The target was a cupin domain-containing protein from Ruegeria haliotis.

Target sequence: MKQPQKLNPNGPAGALESITVVDPATVTDGKAVETGASYMGDDGDSLLVGIWDCTPYAEVFMAEAEGYPADEFCQVLQGSVTLTAADGTAQTFSAGDSYVLNKGWCGEFRVNEPFRKYYVMAA

Starting nanobody, numbered sequentially: QVQLVESGGGLVQAGGSLRLACIASGRTVSTLTVAWFRQAPGKEREFVAAIRRGGGDTYYGESVKGRFTISRDNAKNTVYLQMNRLKPEDTAVYFCAAVPGPGRHIRFSPLYKFWGQGTQVTVSS

Predicted structure:
Amino acid sequence: MKQPQKLNPNGPAGALESITVVDPATVTDGKAVETGASYMGDDGDSLLVGIWDCTPYAEVFMAEAEGYPADEFCQVLQGSVTLTAADGTAQTFSAGDSYVLNKGWCGEFRVNEPFRKYYVMAA
Amino acid sequence: QVQLVESGGGLVQAGGSLRLACIASGRTVSTLTVAWFRQAPGKEREFVAAIRRGGGDTYYGESVKGRFTISRDNAKNTVYLQMNRLKPEDTAVYFCAAVPGPGRHIRFSPLYKFWGQGTQVTVSS
């Protein structure tokens, strides 16, 4: 039986681990140096819940490659990200903002500055 | 549209080796992120290894790192799992899974769209 877990913005025990979430084949600019932690996402879990921290970079999700792979809720803890849809419509989300990104979405995900978020992902 | 068929499972003595194959059809395997998961009786399914689409970066679960190697043969449309220095704890049904497109959070099994039927690996002491 799992117990409730508090999410800490600095990670479990105040630390984040080096991780590789970003698919290098989608990267168009910069280098994604990533750290994070998982709070939920073991086998049998319906959701992946965690924290993701990354340096500035950009990546593109294309229709030919199925677009964004899952439905995701994000709460921005630090920095900002700009999502630019395929039609050119852009929105920037900064610390304190929350957003959703749906499976199949096509466009650019651009991390403007050192960025951190909580995320909840469902496939 | 994508079908995955595993083979190469069987009975092996501890310390031995096996090579599993995941043969893909319906889509070129280089466009897929492919992973192996395993499930032992009474246990949760466990991430074993993955290879990303395109350039083929590889990732391993902690319990198998250094012993298992995942690879891809585009000519045969097949992903392999080379399992060395097998232990009784490696006994499980091994499943091949795949997803087209960006392979984010590759350890999270619900993100994989296509699954094989599994192949039994049994490691005797």
């Amino acid at each position: 039986m799992k117990q409730p877990q508090k999410l800490n913005p600095n990670g479990p025990a105040g630390a984040l681990e080096s991780i590789t979430v970003v698919d290098p084949a989608t990267v168009t600019d910069g280098k994604a140096v990533e750290t994070g932690a998982s709070y939920m996402g073991d086998d049998g879990d319906s959701l992946l819940v965690g924290i993701w921290d990354c340096t500035p970079y950009a990546e593109v999700f294309m229709a030919e490659a199925e677009g964004y792979p899952a439905d995701e809720f994000c709460q921005v803890l630090q920095g900002s990200v700009t999502l630019t849809a395929a039609d050119g419509t852009a929105q920037t989300f900064s610390a304190g903002d929350s957003y959703v990104l749906n499976k199949g979405w096509c466009g650019e995900f651009r991390v403007n500055e050192p960025f951190r978020k909580y995320y909840v992902m469902a496939a | 549209q994508v079908q995955l068929v595993e083979s190469g499972g069987g009975l092996v003595q501890a310390g031995g080796s096996l090579r599993l194959a995941c043969i893909a059809s319906g889509r070129t395997v280089s466009t897929l992120t492919v992973a192996w998961f395993r499930q032992a009786p009474g246990k949760e399914r466990e991430f074993v290894a993955a290879i990303r689409r395109g350039g083929g970066d590889t990732y391993y679960g902690e319990s198998v790192k250094g012993r298992f190697t995942i690879s891809r043969d585009n000519a045969k449309n097949t992903v392999y799992l080379q399992m060395n220095r097998l232990k009784p704890e490696d006994t499980a049904v091994y499943f091949c899974a795949a997803v087209p497109g960006p392979g984010r959070h590759i350890r999270f099994s619900p993100l994989y769209k296509f699954w094989g039927q599994g192949t039994q690996v049994t490691v005797s002491s």

All structures and outcomes came from comparing computed models, and none was measured.

## Candidate 1: G101I

G101->I replaced a CDR3 glycine that grazed target D23 and A65. Relative to the starting design, the variant was predicted to bind far worse. It could not be placed reliably on the target, perhaps because the loop had no room for a branched side chain or needed glycine's flexibility.

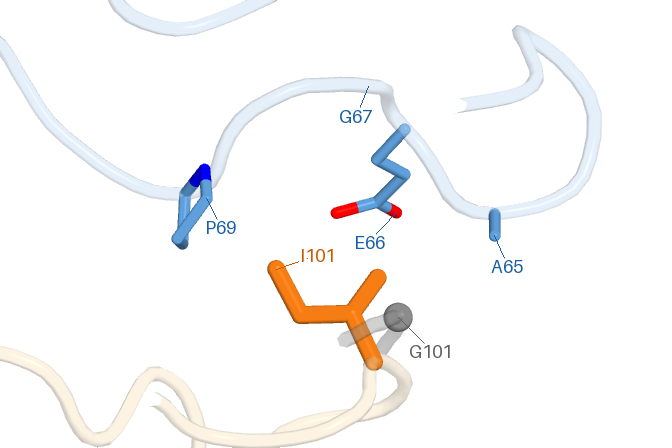
G101->I near target A65, E66, G67 and P69, with the old side chain gray, the new one orange and target residues blue. Here and below, any dashes link polar atoms that lie close in one sampled model; the text goes by what most predictions agree on, which may be fewer bonds.

## Candidate 2: R53G

R53->G removed the CDR2 arginine that formed a salt bridge with target D23. Next to the incumbent, still the starting design, it bound worse in the model. G53 made no lasting contact, binder G103 lost its backbone hydrogen bond to D23, and binder P102 traded target T26 and F61 for D23. The arginine probably helped seat CDR3 as well.

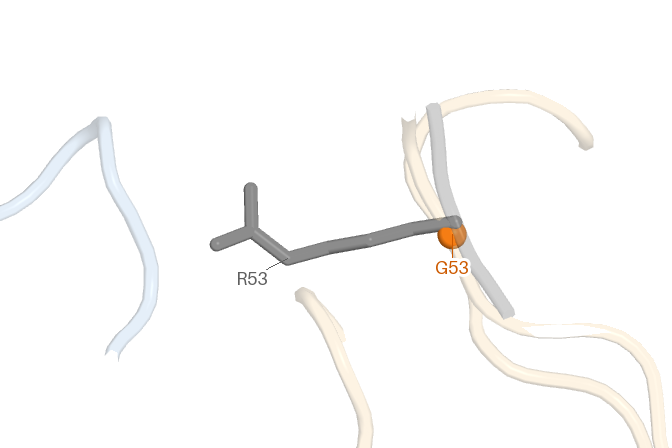
R53->G, with the old binder overlaid on the new pose.

## Candidate 3: G103A/S109A

G103->A/S109->A changed two CDR3 residues: G103 hydrogen-bonded to target D23 through its backbone, while S109 had no stable partner. The pair strengthened predicted binding and became the incumbent.

A103 kept the backbone bond and A109 stayed unengaged. Binder R104 gained a hydrogen bond to target Y68, approached the like-charged K117 and left F61, while binder L111 lost target M121 and A123. Alanine may have steadied the loop, but neither substitution was tested alone.

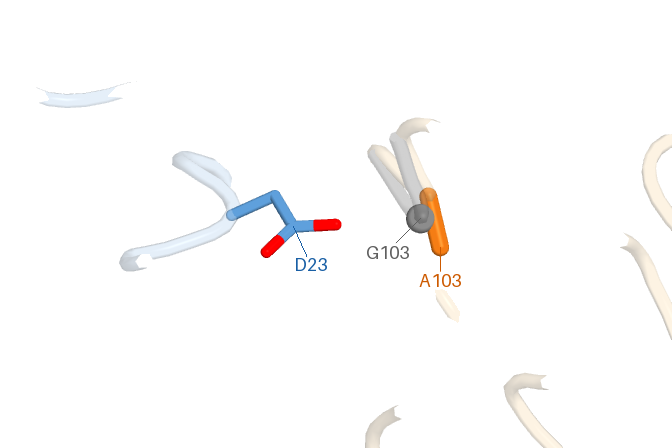
G103->A beside target D23.

## Candidate 4: G54Y

G54->Y put an aromatic ring at a CDR2 position with no consistent target contact. Under this variant, interaction with the target was predicted to be favoured, and it was carried forward. Y54 rested against target A25 and binder R104 regained target F61, although binder R27 lost a salt bridge to target E66. Covering the small, nonpolar A25 plausibly supplied the gain.

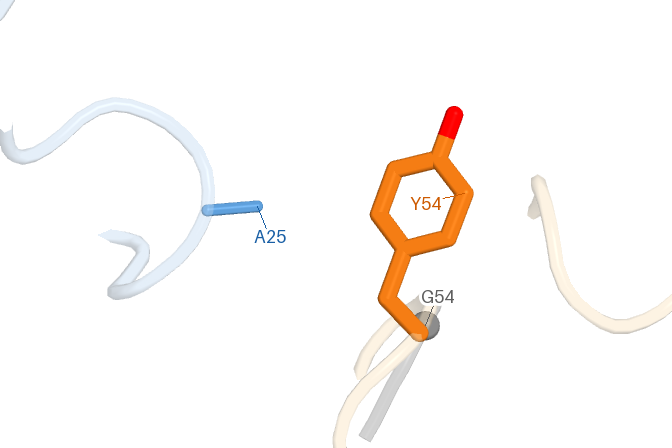
G54->Y beside target A25.

## Candidate 5: G101E/R104K

G101->E/R104->K altered the CDR3 glycine near target D23 and A65, and an arginine that lay against target V21, F61, Y68 and P69. That arginine also formed a salt bridge with target E59 and a hydrogen bond with Y68. The substitutions sharply reduced predicted affinity. No dependable pose emerged. An acid near target D23, the loss of arginine's flat guanidinium group, or both could have been responsible.

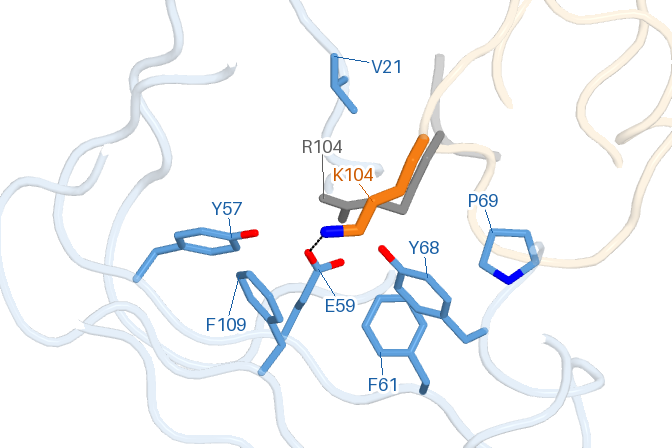
R104->K among target V21, E59, F61, Y68 and P69.

## Candidate 6: D57N/R104N

D57->N/R104->N neutralised a CDR2 aspartate that brushed target P24 and the CDR3 arginine paired with target E59. In the model, this seemed to hurt binding badly. N57 had no regular contact, and N104 reached only target P69. The short, uncharged residue at 104 was the likelier cause, though the two were not separated.

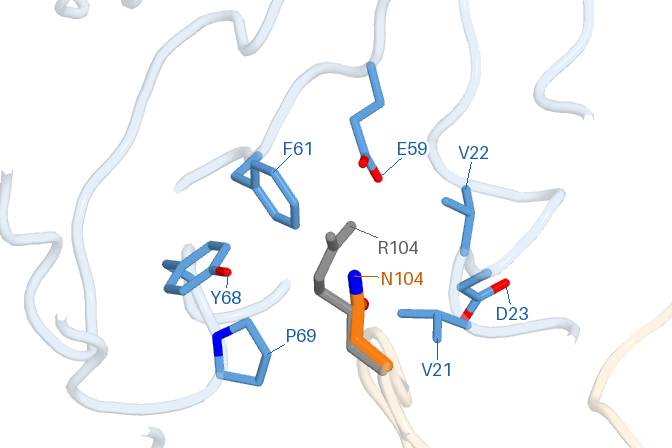
R104->N with target V21, E59, F61, Y68 and P69.

## Candidate 7: R53F

R53->F exchanged the CDR2 partner of target D23 for a nonpolar ring. Relative to the incumbent, it was expected to bind far worse. The model found no convincing placement, suggesting that bulk could not substitute for a positive charge beside this aspartate.

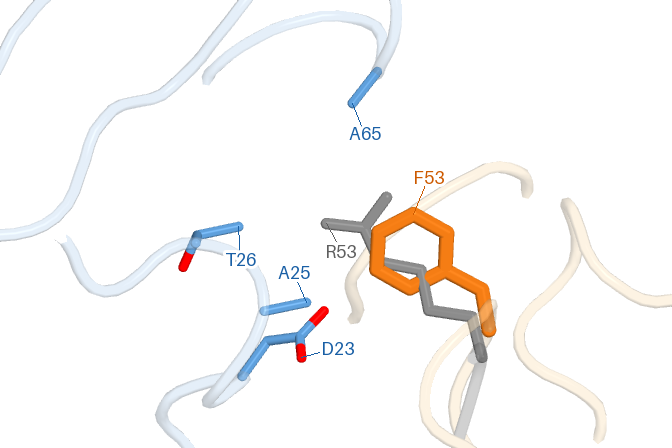
R53->F near target D23, A25, T26 and A65.

## Candidate 8: L111F

L111->F enlarged a CDR3 leucine that touched target A123 in the incumbent. Next to that design, the variant was computed to bind worse. F111 reached target L48, A70, M121 and A123, but binder R104 lost its contact with target F61 and its hydrogen bond to Y68, and moved away from K117. The ring may have won its extra packing by displacing the rest of the loop.

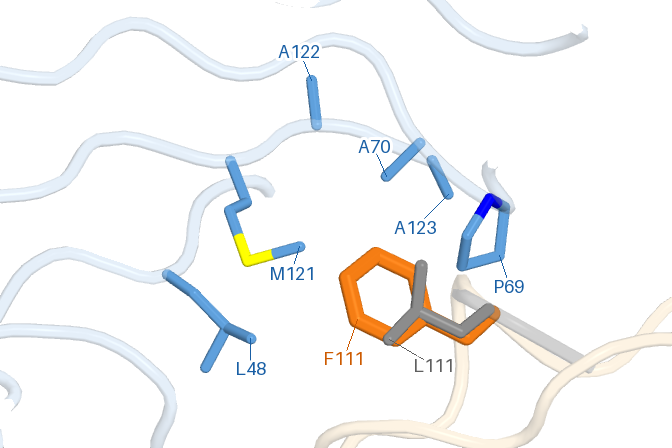
L111->F among target L48, P69, A70, M121 and A123.

## Candidate 9: G55D/V99I

G55->D/V99->I changed a CDR2 and a CDR3 residue, neither in steady contact with the target. Together they strengthened modelled binding and joined the incumbent.

D55 only skimmed target P24, I99 remained off the interface, and binder framework residue E46 met target D43. Binder R52 lost its hydrogen bond to the target V21 backbone, and binder R104 lost its bond to target Y68 while leaving the like-charged K117. These mixed changes did not clearly explain the gain.

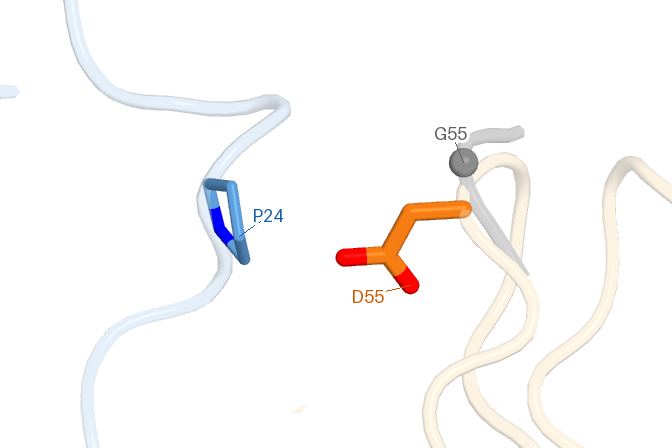
G55->D beside target P24.

## Candidate 10: R104Y

R104->Y replaced the CDR3 arginine that bridged to target E59 and lay against V21, F61, Y68 and P69. Under this variant, the predicted interaction was strongly disfavoured. Y104 kept those nonpolar neighbours and added target V22 and D23, but offered E59 only a hydrogen bond. Wider contact apparently could not repay the loss of the charge pair.

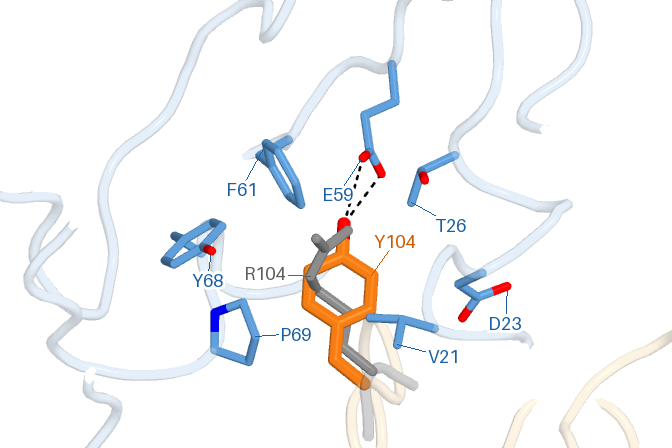
R104->Y among target V21, D23, E59, F61, Y68 and P69.

## Candidate 11: R53W/K113F

R53->W/K113->F placed aromatics at the CDR2 and CDR3 positions that formed salt bridges with target D23 and E66, respectively. The substitutions greatly reduced computed affinity. The binder's position became uncertain, plausibly because both charge pairs were gone. K113's share remained unknown, since replacing R53 alone had already been damaging.

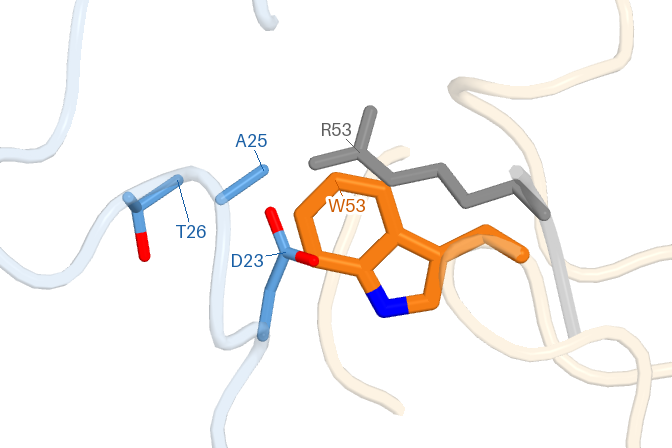
R53->W near target D23, A25 and T26.

## Candidate 12: I106P/P110G

I106->P/P110->G changed two CDR3 residues: I106 had no persistent contact, and P110 lightly touched target D45 and A123. The prediction was that this hurt binding severely. P106 stayed unengaged and G110 grazed A123, while binder F108 lost target G41 and binder P100 gained target E66. Such small shifts hardly accounted for the drop, but relocating a proline may have upset the loop's preferred shape.

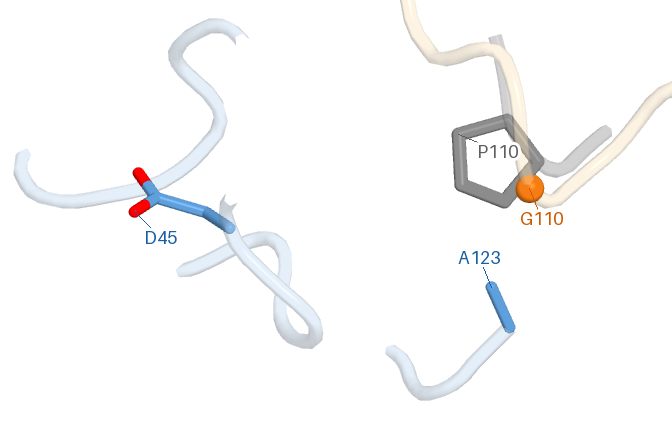
P110->G near target D45 and A123.

## Candidate 13: R53A/R104K

R53->A/R104->K replaced the binder arginines paired with target D23 and E59. Relative to the incumbent, the variant was predicted to bind far worse.

A53 held no contact and the pose shifted. K104 lay against target V21 and Y119 and paired with E72 instead of E59, close to the positive K117. Binder E44 and E46 left the target loop around D43, while binder F47 reached D43 and binder Y54 gained target D23 and P24. Lysine seemingly did not reproduce arginine's fit, although the loss of R53 confounded that reading.

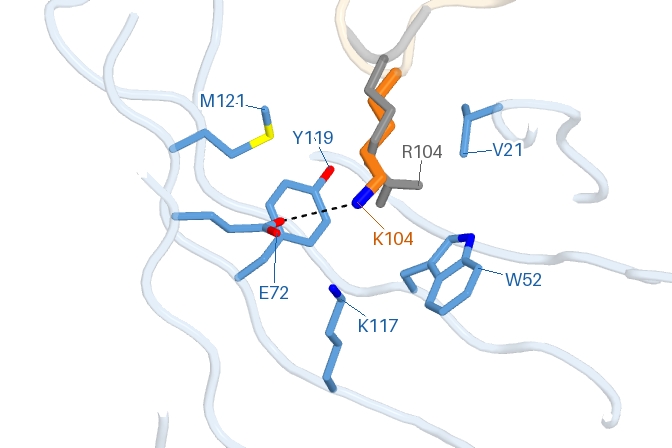
R104->K near target V21, E72, K117 and Y119, with the old binder overlaid on the new pose.

## Candidate 14: R53D

R53->D reversed the charge of the CDR2 residue bridging to target D23. Next to the incumbent, it bound far worse in the model. No trustworthy complex resulted, consistent with losing the salt bridge and setting two acids near each other.

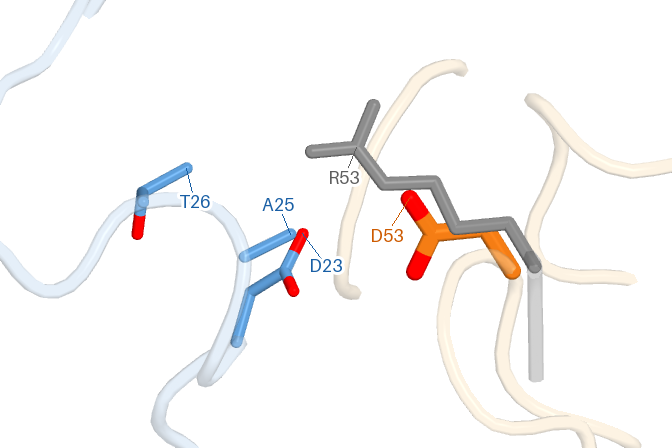
R53->D near target D23, A25 and T26.

## Candidate 15: H105Y

H105->Y enlarged a CDR3 ring nestled against target V21, L48, Y119 and M121. It left predicted binding about as it was, and the incumbent stayed. Y105 touched the same residues, so this largely nonpolar patch appeared to accept either ring.

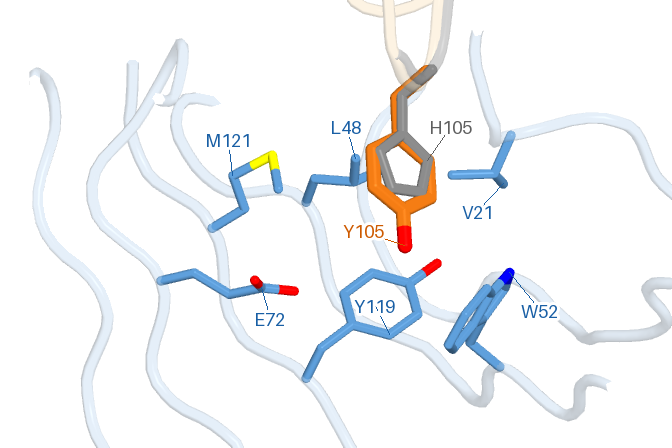
H105->Y among target V21, L48, Y119 and M121.

## Final design and target preferences

The best design carried G54->Y/G55->D/V99->I/G103->A/S109->A and was predicted to bind far better than the start.

Final sequence: QVQLVESGGGLVQAGGSLRLACIASGRTVSTLTVAWFRQAPGKEREFVAAIRRYDGDTYYGESVKGRFTISRDNAKNTVYLQMNRLKPEDTAVYFCAAIPGPARHIRFAPLYKFWGQGTQVTVSS

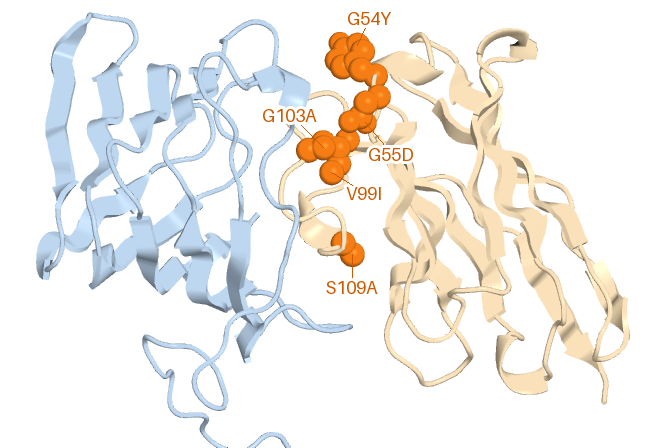
The final complex, with the target pale blue, the binder pale orange and side chains that differ from the start as orange spheres.

The predictions favoured positive binder residues facing the target's acids: R53 at D23, and R104 at E59 amid V21, F61, Y68 and P69. Every candidate that replaced either arginine fared worse. Binder K113 paired with target E66, though its importance was never isolated.

Nonpolar contact came largely from CDR3, with P102 on target T26 and F61, F108 on target G41 and S46 to L48, and L111 on target P69 and A123. Binder position 105 accepted histidine or tyrosine, whereas 111 did better with leucine than phenylalanine. Gains came at positions whose side chains had contributed little contact: tyrosine at 54 over target A25, and the pairs A103/A109 and D55/I99, with the backbone bond from 103 to target D23 preserved.

The models argued against trading salt bridges for aromatic bulk and, less certainly, against replacing binder G101 or moving CDR3's prolines. They favoured keeping the charge pairs and loop shape intact while building around them.